The binder covers a surface of β-strands and connecting loops on a bacterial RHS repeat domain-containing protein, where aromatic and aliphatic side chains lie among charged ones. It is a 93-residue helical minibinder.

Target: MRRQTDATGRRTAYEYDAYGRLTTLTNENGENYRFRYDVLDRVTEQTDPGGSRRAYGYNALNAVTAVIYGG

Starting binder: MSKEDRLEAAEFILMVLLYMRRDPRKYGSEVLKDKKGLSLLAKAAAIDELARIFPNILNGVSPRRKKGKRPSEKILDAYIEKVRKIIEEVKKQ

Predicted structure:
């Protein structure tokens, strides 16, 4: 886990899976964003602070075509 | 999130898109080599207006990159235009 500390002692942190894909991003307020990926290494789900989710769909050109909110 | 934070995050996303447009295989990951880039990425993750663009930013800045996973230049140009409009709208608030 990688961590960065600002002048107030708060930390921005990020984590990667074994394949080098970003799986956790923590802001300076300690709020976590988590990411899941498909087999093509495209992010398919983002979990926001508090547990709300966004699901992402893509077309054949890898443009985002859908954002579906859950939670 | 404040107007200033939304503006800073949107301007960061624009910068990343412009770098990706110049060399779609390289420049996104180089932009995020420091602490400020990761903080701005976290702010951008929270902006609903950027939700249709942010996944392609995240995919493009990952340390693990596979060829052919980035949007085409035409799609990048459309994203750049959209983010410029978002920046202008945030400035009016």
């Amino acid at each position: 886990m990688r961590r960065q500390t600002d002048a107030t002692g708060r930390r921005t942190a990020y984590e990667y899976d074994a394949y080098g894909r970003l799986t956790t991003l923590t802001n300076e307020n300690g709020e976590n964003y988590r990411f899941r990926y498909d087999v093509l290494d495209r992010v398919t789900e983002q979990t926001d602070p508090g547990g709300s989710r966004r699901a992402y769909g893509y077309n054949a050109l890898n443009a985002v075509t859908a954002v579906i909110y859950g939670g | 999130m404040s107007k200033e934070d939304r503006l800073e995050a949107a301007e960061f996303i624009l910068m990343v898109l412009l770098y990706m447009r110049r060399d779609p295989r390289k420049y996104g990951s180089e932009v995020l080599k420091d602490k400020k880039g990761l903080s701005l990425l976290a702010k951008a993750a929270a902006i609903d207006e950027l939700a249709r663009i942010f996944p392609n930013i995240l995919n493009g800045v990952s340390p693990r990159r596979k060829k052919g996973k980035r949007p085409s230049e035409k799609i990048l140009d459309a994203y750049i235009e959209k983010v410029r409009k978002i920046i202008e709208e945030v400035k009016k608030q």

All structures and outcomes here are computed, and no experiment confirms them. Each round mutates the template, the best design so far.

## Round 1: F54S

Binder F54, in helix 4, rests against target F35. What happens when serine replaces it?

Computed binding goes down sharply, and the binder can no longer be placed reliably. A small polar side chain probably cannot replace the nonpolar contact between the rings.

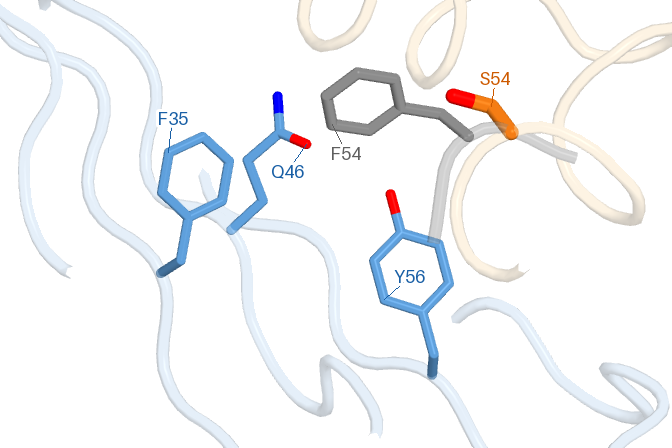
F54S beside target F35, Q46 and Y56, with the old side chain gray, the new one orange and target residues blue. The close-ups each come from a single predicted structure, whose polar contacts are dashed; a bond that most other predictions lack is treated as absent in the text.

## Round 2: L38Y

In helix 3, binder L38 leans on target Y14. How does tyrosine fare there?

Computed binding goes up greatly, and L38Y enters the template. Y38 lies against target Q4, T12, Y14, Y16 and L25 and hydrogen-bonds to Y16. Backbone hydrogen bonds also link binder L32, D34, G37 and Y38 to target Q4. The ring seems to fill a patch that leucine only partly covers.

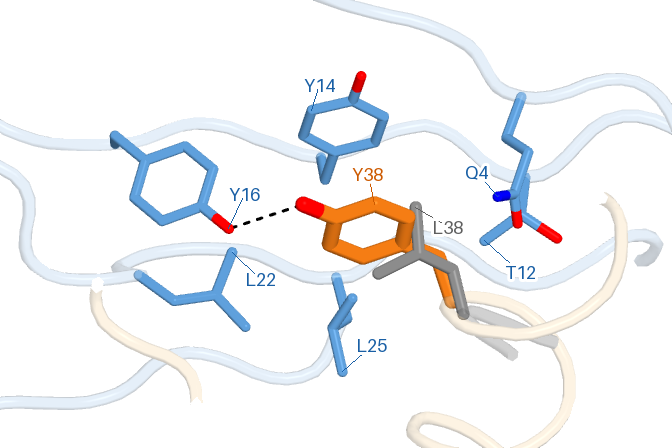
L38Y among target Q4, T12, Y14, Y16 and L25.

## Round 3: A42D + N56Q

Binder A42 in helix 3 touches target L25, while binder N56 in helix 4 hydrogen-bonds to the backbone of target N62. What follows from adding a charge to one and lengthening the other?

Computed binding goes down steeply. The binder shifts: D42 only grazes target Y33, Q56 bonds to the target D41 backbone instead, and binder L32, D34 and G37 release target Q4. A charge beside leucine or an overlong amide could be responsible.

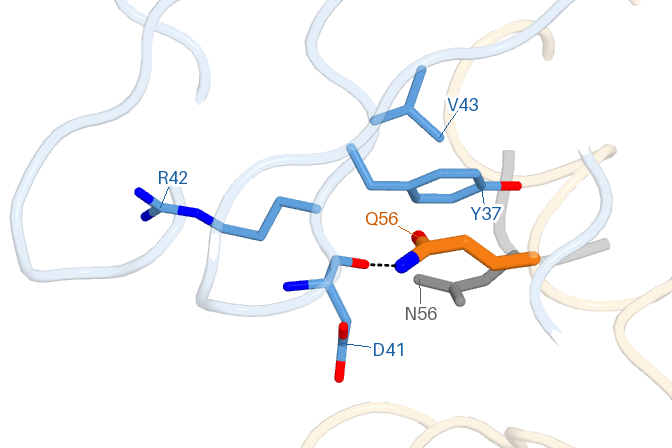
N56Q near target Y37, D41, R42 and V43.

## Round 4: S39E

Binder S39, in helix 3, hydrogen-bonds to target E28. What does glutamate do here?

There is a large drop in computed binding, with no dependable placement of the binder. The likely cause is repulsion, since an acid now faces another acid.

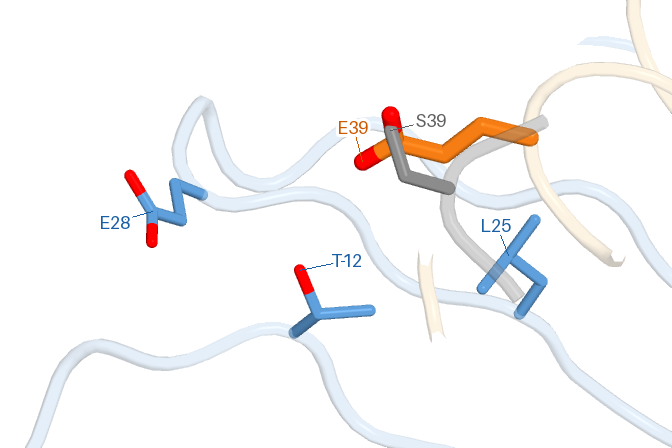
S39E near target T12, L25 and E28.

## Round 5: A51D + R52E

In the loop before helix 4, binder A51 brushes target R54, Y56, V67 and Y69, and binder R52 hydrogen-bonds to the target T65 backbone. How does an acidic pair compare?

Computed binding goes up, and both mutations are kept. D51 forms a salt bridge with target R54, contacts V67 and Y69, and hydrogen-bonds to Y69. E52 merely skims target V64, and some backbone hydrogen bonds elsewhere disappear. The new charge pairing is a plausible source of the gain, although neither mutation is tested alone.

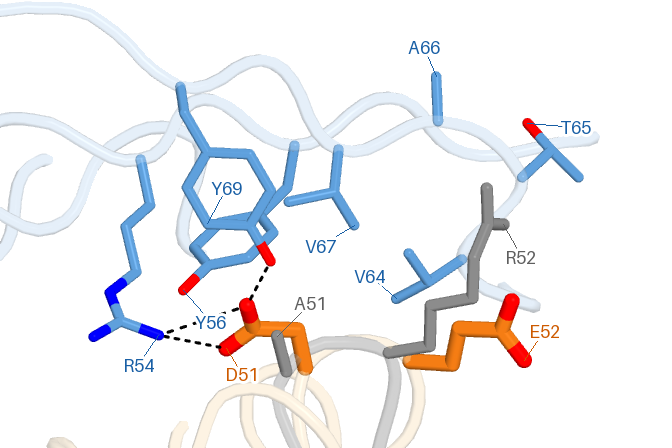
A51D + R52E near target R54, V64, T65, V67 and Y69.

## Round 6: L58E

Binder L58, in helix 4, sits against target F35 and V43. What is the effect of glutamate?

Computed binding goes down heavily, and no reliable complex emerges. Burying a carboxylate against these nonpolar residues would strip away its water without supplying a partner.

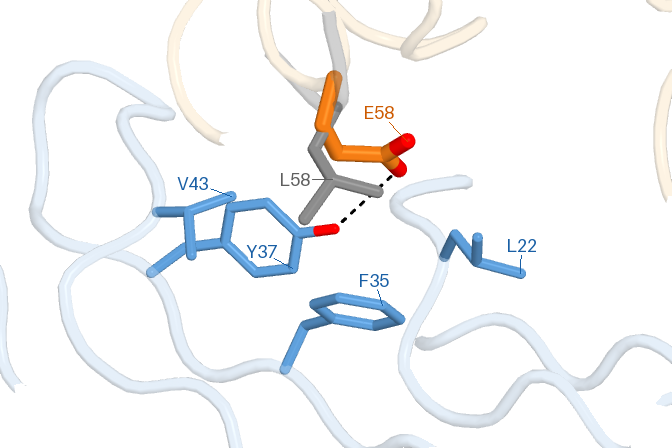
L58E among target L22, F35, Y37 and V43.

## Round 7: F54N + R65K

Binder F54 contacts target F35, and binder loop residue R65 grazes target D41. How do asparagine and lysine perform in their places?

The fall in computed binding is large, and the binder's position becomes uncertain. Round 1 makes the lost phenylalanine the likelier cause, but this pair cannot prove it.

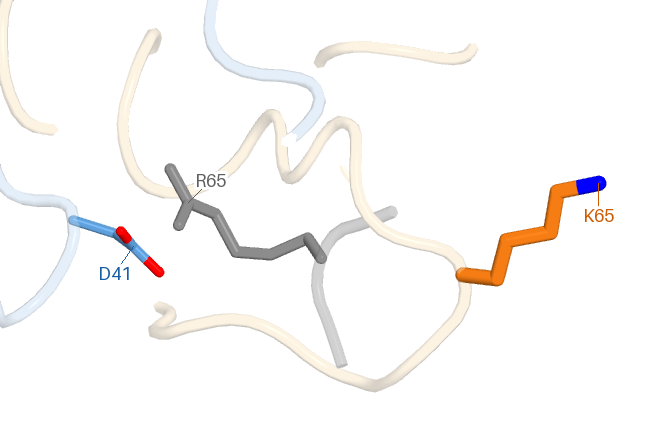
R65K beside target D41.

## Round 8: K43N

Binder K43, in helix 3, has no consistent partner on the target. What does a shorter, neutral residue bring?

Computed binding goes down a long way. N43 just reaches target N27, and binder L32, D34 and G37 lose their bonds to target Q4, though new contacts appear elsewhere. Asparagine favors helices less than lysine does, so it may unsettle this segment.

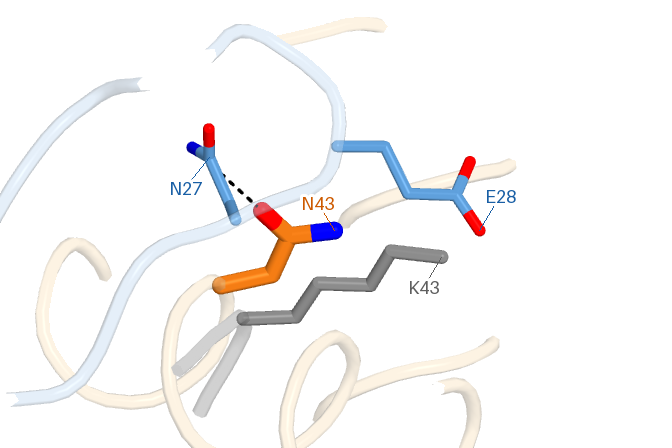
K43N near target N27 and E28.

## Round 9: S29P

Binder S29, in helix 2, makes no lasting target contact. What comes of introducing proline?

Computed binding stays about the same, so the template stands. P29 also lacks a steady partner, and any backbone constraint it adds seems to matter little to the interface.

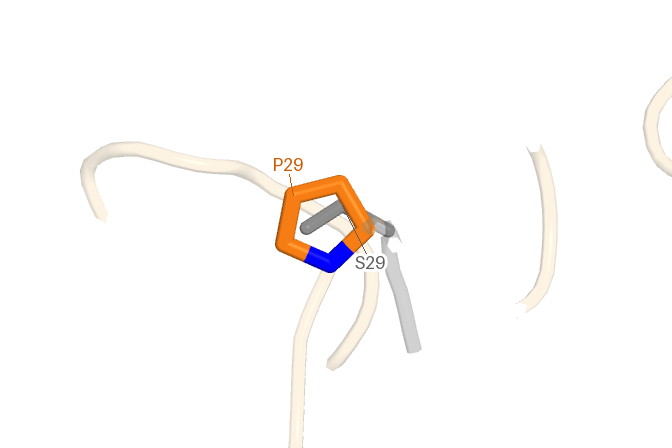
S29P, with no target residue close enough to draw.

## Round 10: A46M

In helix 3, binder A46 nestles against target Y33. What does a longer nonpolar side chain do?

Computed binding goes down. M46 still contacts Y33, but binder L32, D34 and G37 let go of target Q4. Binder E8 gains a salt bridge to target R10, while binder K43 presses against that same positive residue. The extra bulk may nudge helix 3 out of place.

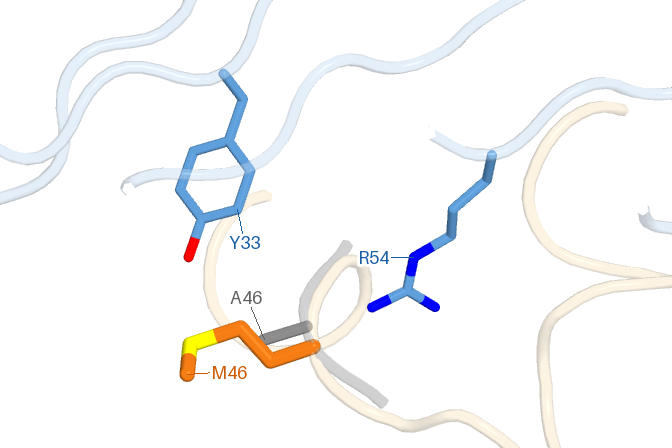
A46M near target Y33 and R54.

## Round 11: K69R

Binder loop residue K69 lightly touches target L40. How does arginine compare?

Computed binding hardly moves, and the mutation is not kept. R69 lies against L40 and hydrogen-bonds to its backbone. Such a bond on a loop may do little more than replace one to water.

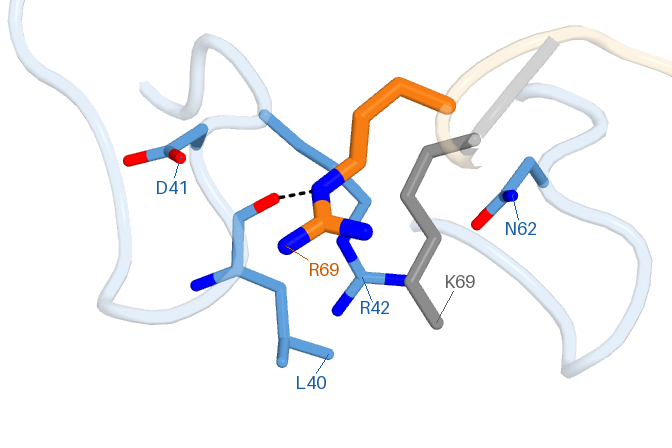
K69R near target L40, D41, R42 and N62.

## Round 12: K43R + K67L

Binder K43 has no regular target partner, and binder loop residue K67 skims target D41. What results from changing both?

The pair leaves computed binding essentially level and is set aside. R43 has no steady contact, and L67 still only skims D41. Binder K35 gains a backbone bond to target Q4 as L32 loses one. Unlike asparagine, arginine keeps lysine's length, charge and helical preference, which may explain the tolerance.

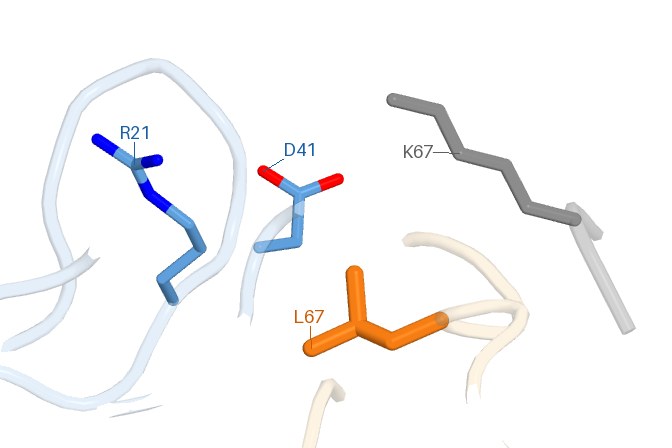
K67L near target R21 and D41.

## Round 13: K67R

Binder K67 makes only glancing contact with target D41. What does arginine change?

Computed binding is about unchanged, as is the template. R67 finds no stable partner, which suggests that this position is peripheral.

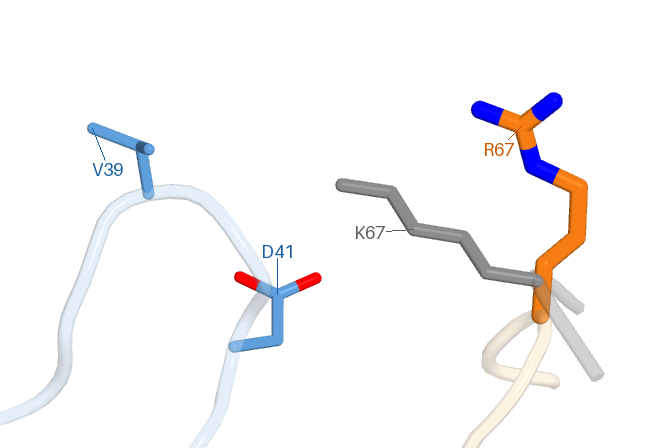
K67R near target V39 and D41.

## Round 14: K35G

Binder K35, in the loop before helix 3, brushes target Q4, T5 and D6. What happens without its side chain?

Computed binding holds roughly steady, and the template keeps its lysine. G35 brushes the same residues, so the side chain apparently contributes little.

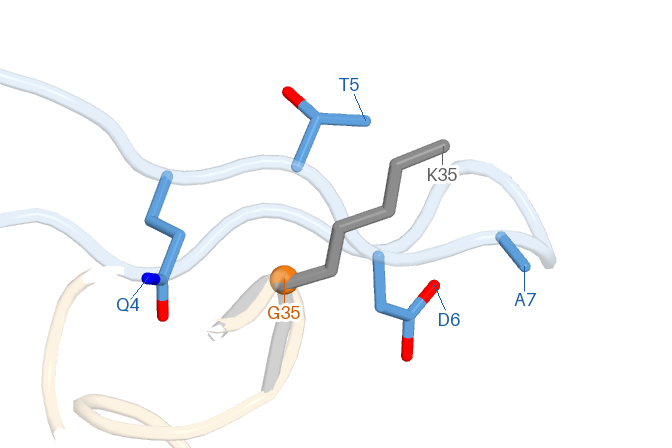
K35G beside target Q4, T5 and D6.

## Round 15: Y38F + I75V

Binder Y38 spans target Q4, T12, Y14, Y16 and L25, hydrogen-bonding to Y16 and, through the backbone, to Q4. Binder I75, in helix 5, contacts target L61. What does trimming both do?

Computed binding goes down markedly. F38 retains only target Y14 and L25, whereas V75 contacts target L61 and A63. The lost contacts point toward position 38, but this round cannot separate the mutations.

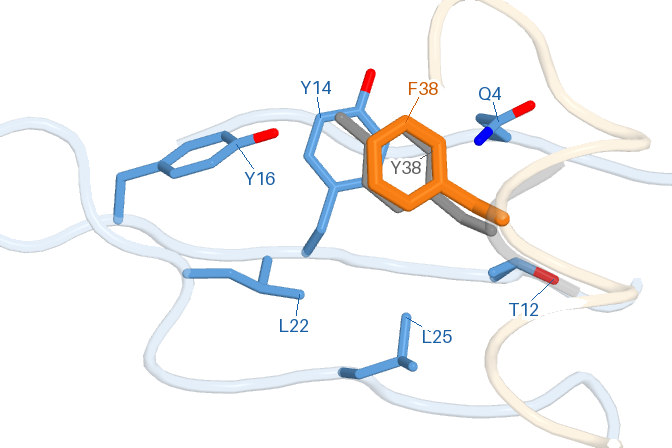
Y38F among target Q4, T12, Y14, Y16 and L25.

## Round 16: P55I

Binder P55, in helix 4, fits against target V43, Y56 and V64. How does isoleucine fare?

A large loss of computed binding follows, and the binder has no trustworthy position. Both residues are nonpolar, so proline's compact shape or its hold on the backbone is probably what counts.

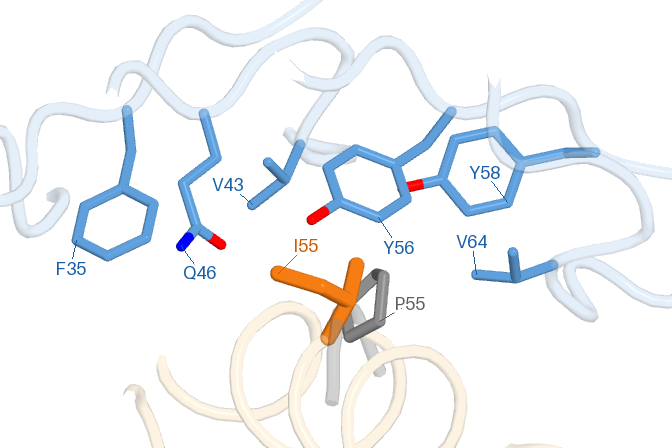
P55I among target F35, V43, Y56 and V64.

## Round 17: R65W

Binder R65 makes slight contact with target D41 from its loop. What does tryptophan do there?

Computed binding goes up, and R65W joins the template. W65 itself has no steady target contact. Nearby, binder S62 now meets target R21, and binder P63 trades target Y16 for G20, while binder D51 settles against target R54. The loop may be reshaped, but the contacts do not clearly explain the gain.

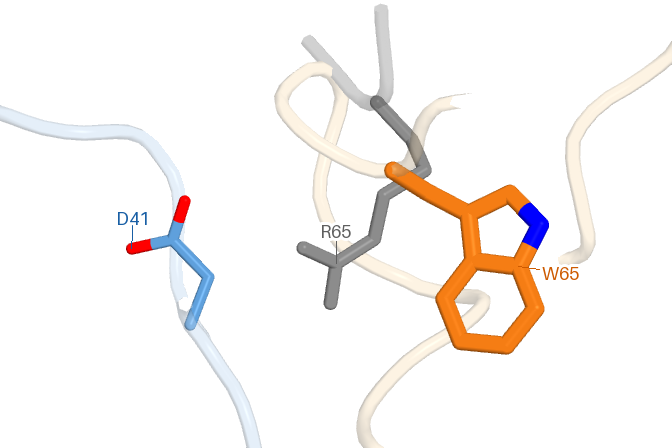
R65W near target D41.

## Round 18: Y38F

Binder Y38 still covers target Q4, T12, Y14, Y16 and L25, with hydrogen bonds to Q4 and Y16. What happens when only its hydroxyl is removed?

Computed binding goes down sharply. F38 keeps the other contacts but loses both its packing and its hydrogen bond with target Y16, and binder V61, S62 and P63 lose contacts too. This isolates the hydroxyl as important, probably as an anchor to Y16, and suggests that Y38F could account for round 15.

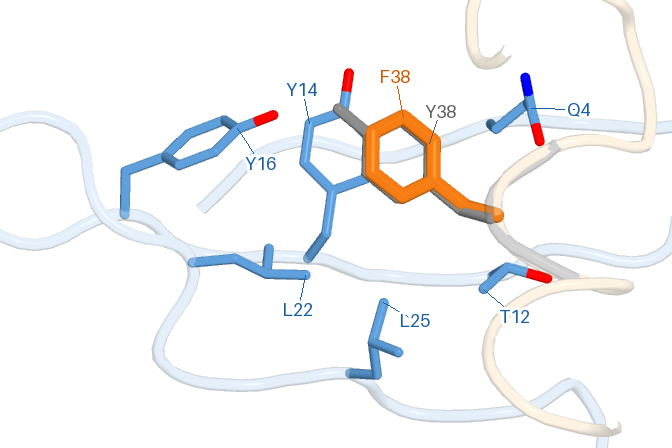
Y38F near target Q4, T12, Y14, Y16 and L25.

## What the predictions favor

The best design carries L38Y + A51D + R52E + R65W. Its modelled interface is confident, and its computed binding is far above that of the starting binder.

Final binder: MSKEDRLEAAEFILMVLLYMRRDPRKYGSEVLKDKKGYSLLAKAAAIDELDEIFPNILNGVSPRWKKGKRPSEKILDAYIEKVRKIIEEVKKQ

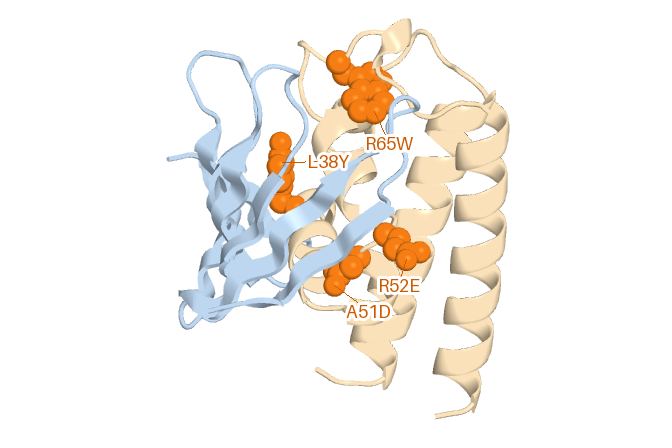
The final complex, with the target pale blue, the binder pale orange and side chains that differ from the start as orange spheres.

On helix 3, the predictions favor tyrosine at binder position 38, with its ring against target Y14 and L25 and its hydroxyl reaching Y16. Nearby, they favor serine over an acid at binder 39, facing target E28, a long basic residue over asparagine at binder 43, and alanine over methionine at binder 46. Losing the neighboring backbone bonds to target Q4 repeatedly accompanies weaker computed binding.

On helix 4, they favor binder F54, P55 and L58 against the nonpolar patch around target F35, V43 and V64. Polar replacements at 54 or 58 and isoleucine at 55 are best avoided, as is the combination A42D + N56Q.

In the loops, they favor the acidic binder pair D51 and E52, with D51 meeting target R54 and Y69, and tryptophan at binder 65 for reasons that remain unclear. Binder positions 29, 35, 67 and 69 tolerate the substitutions tried, with no predicted gain.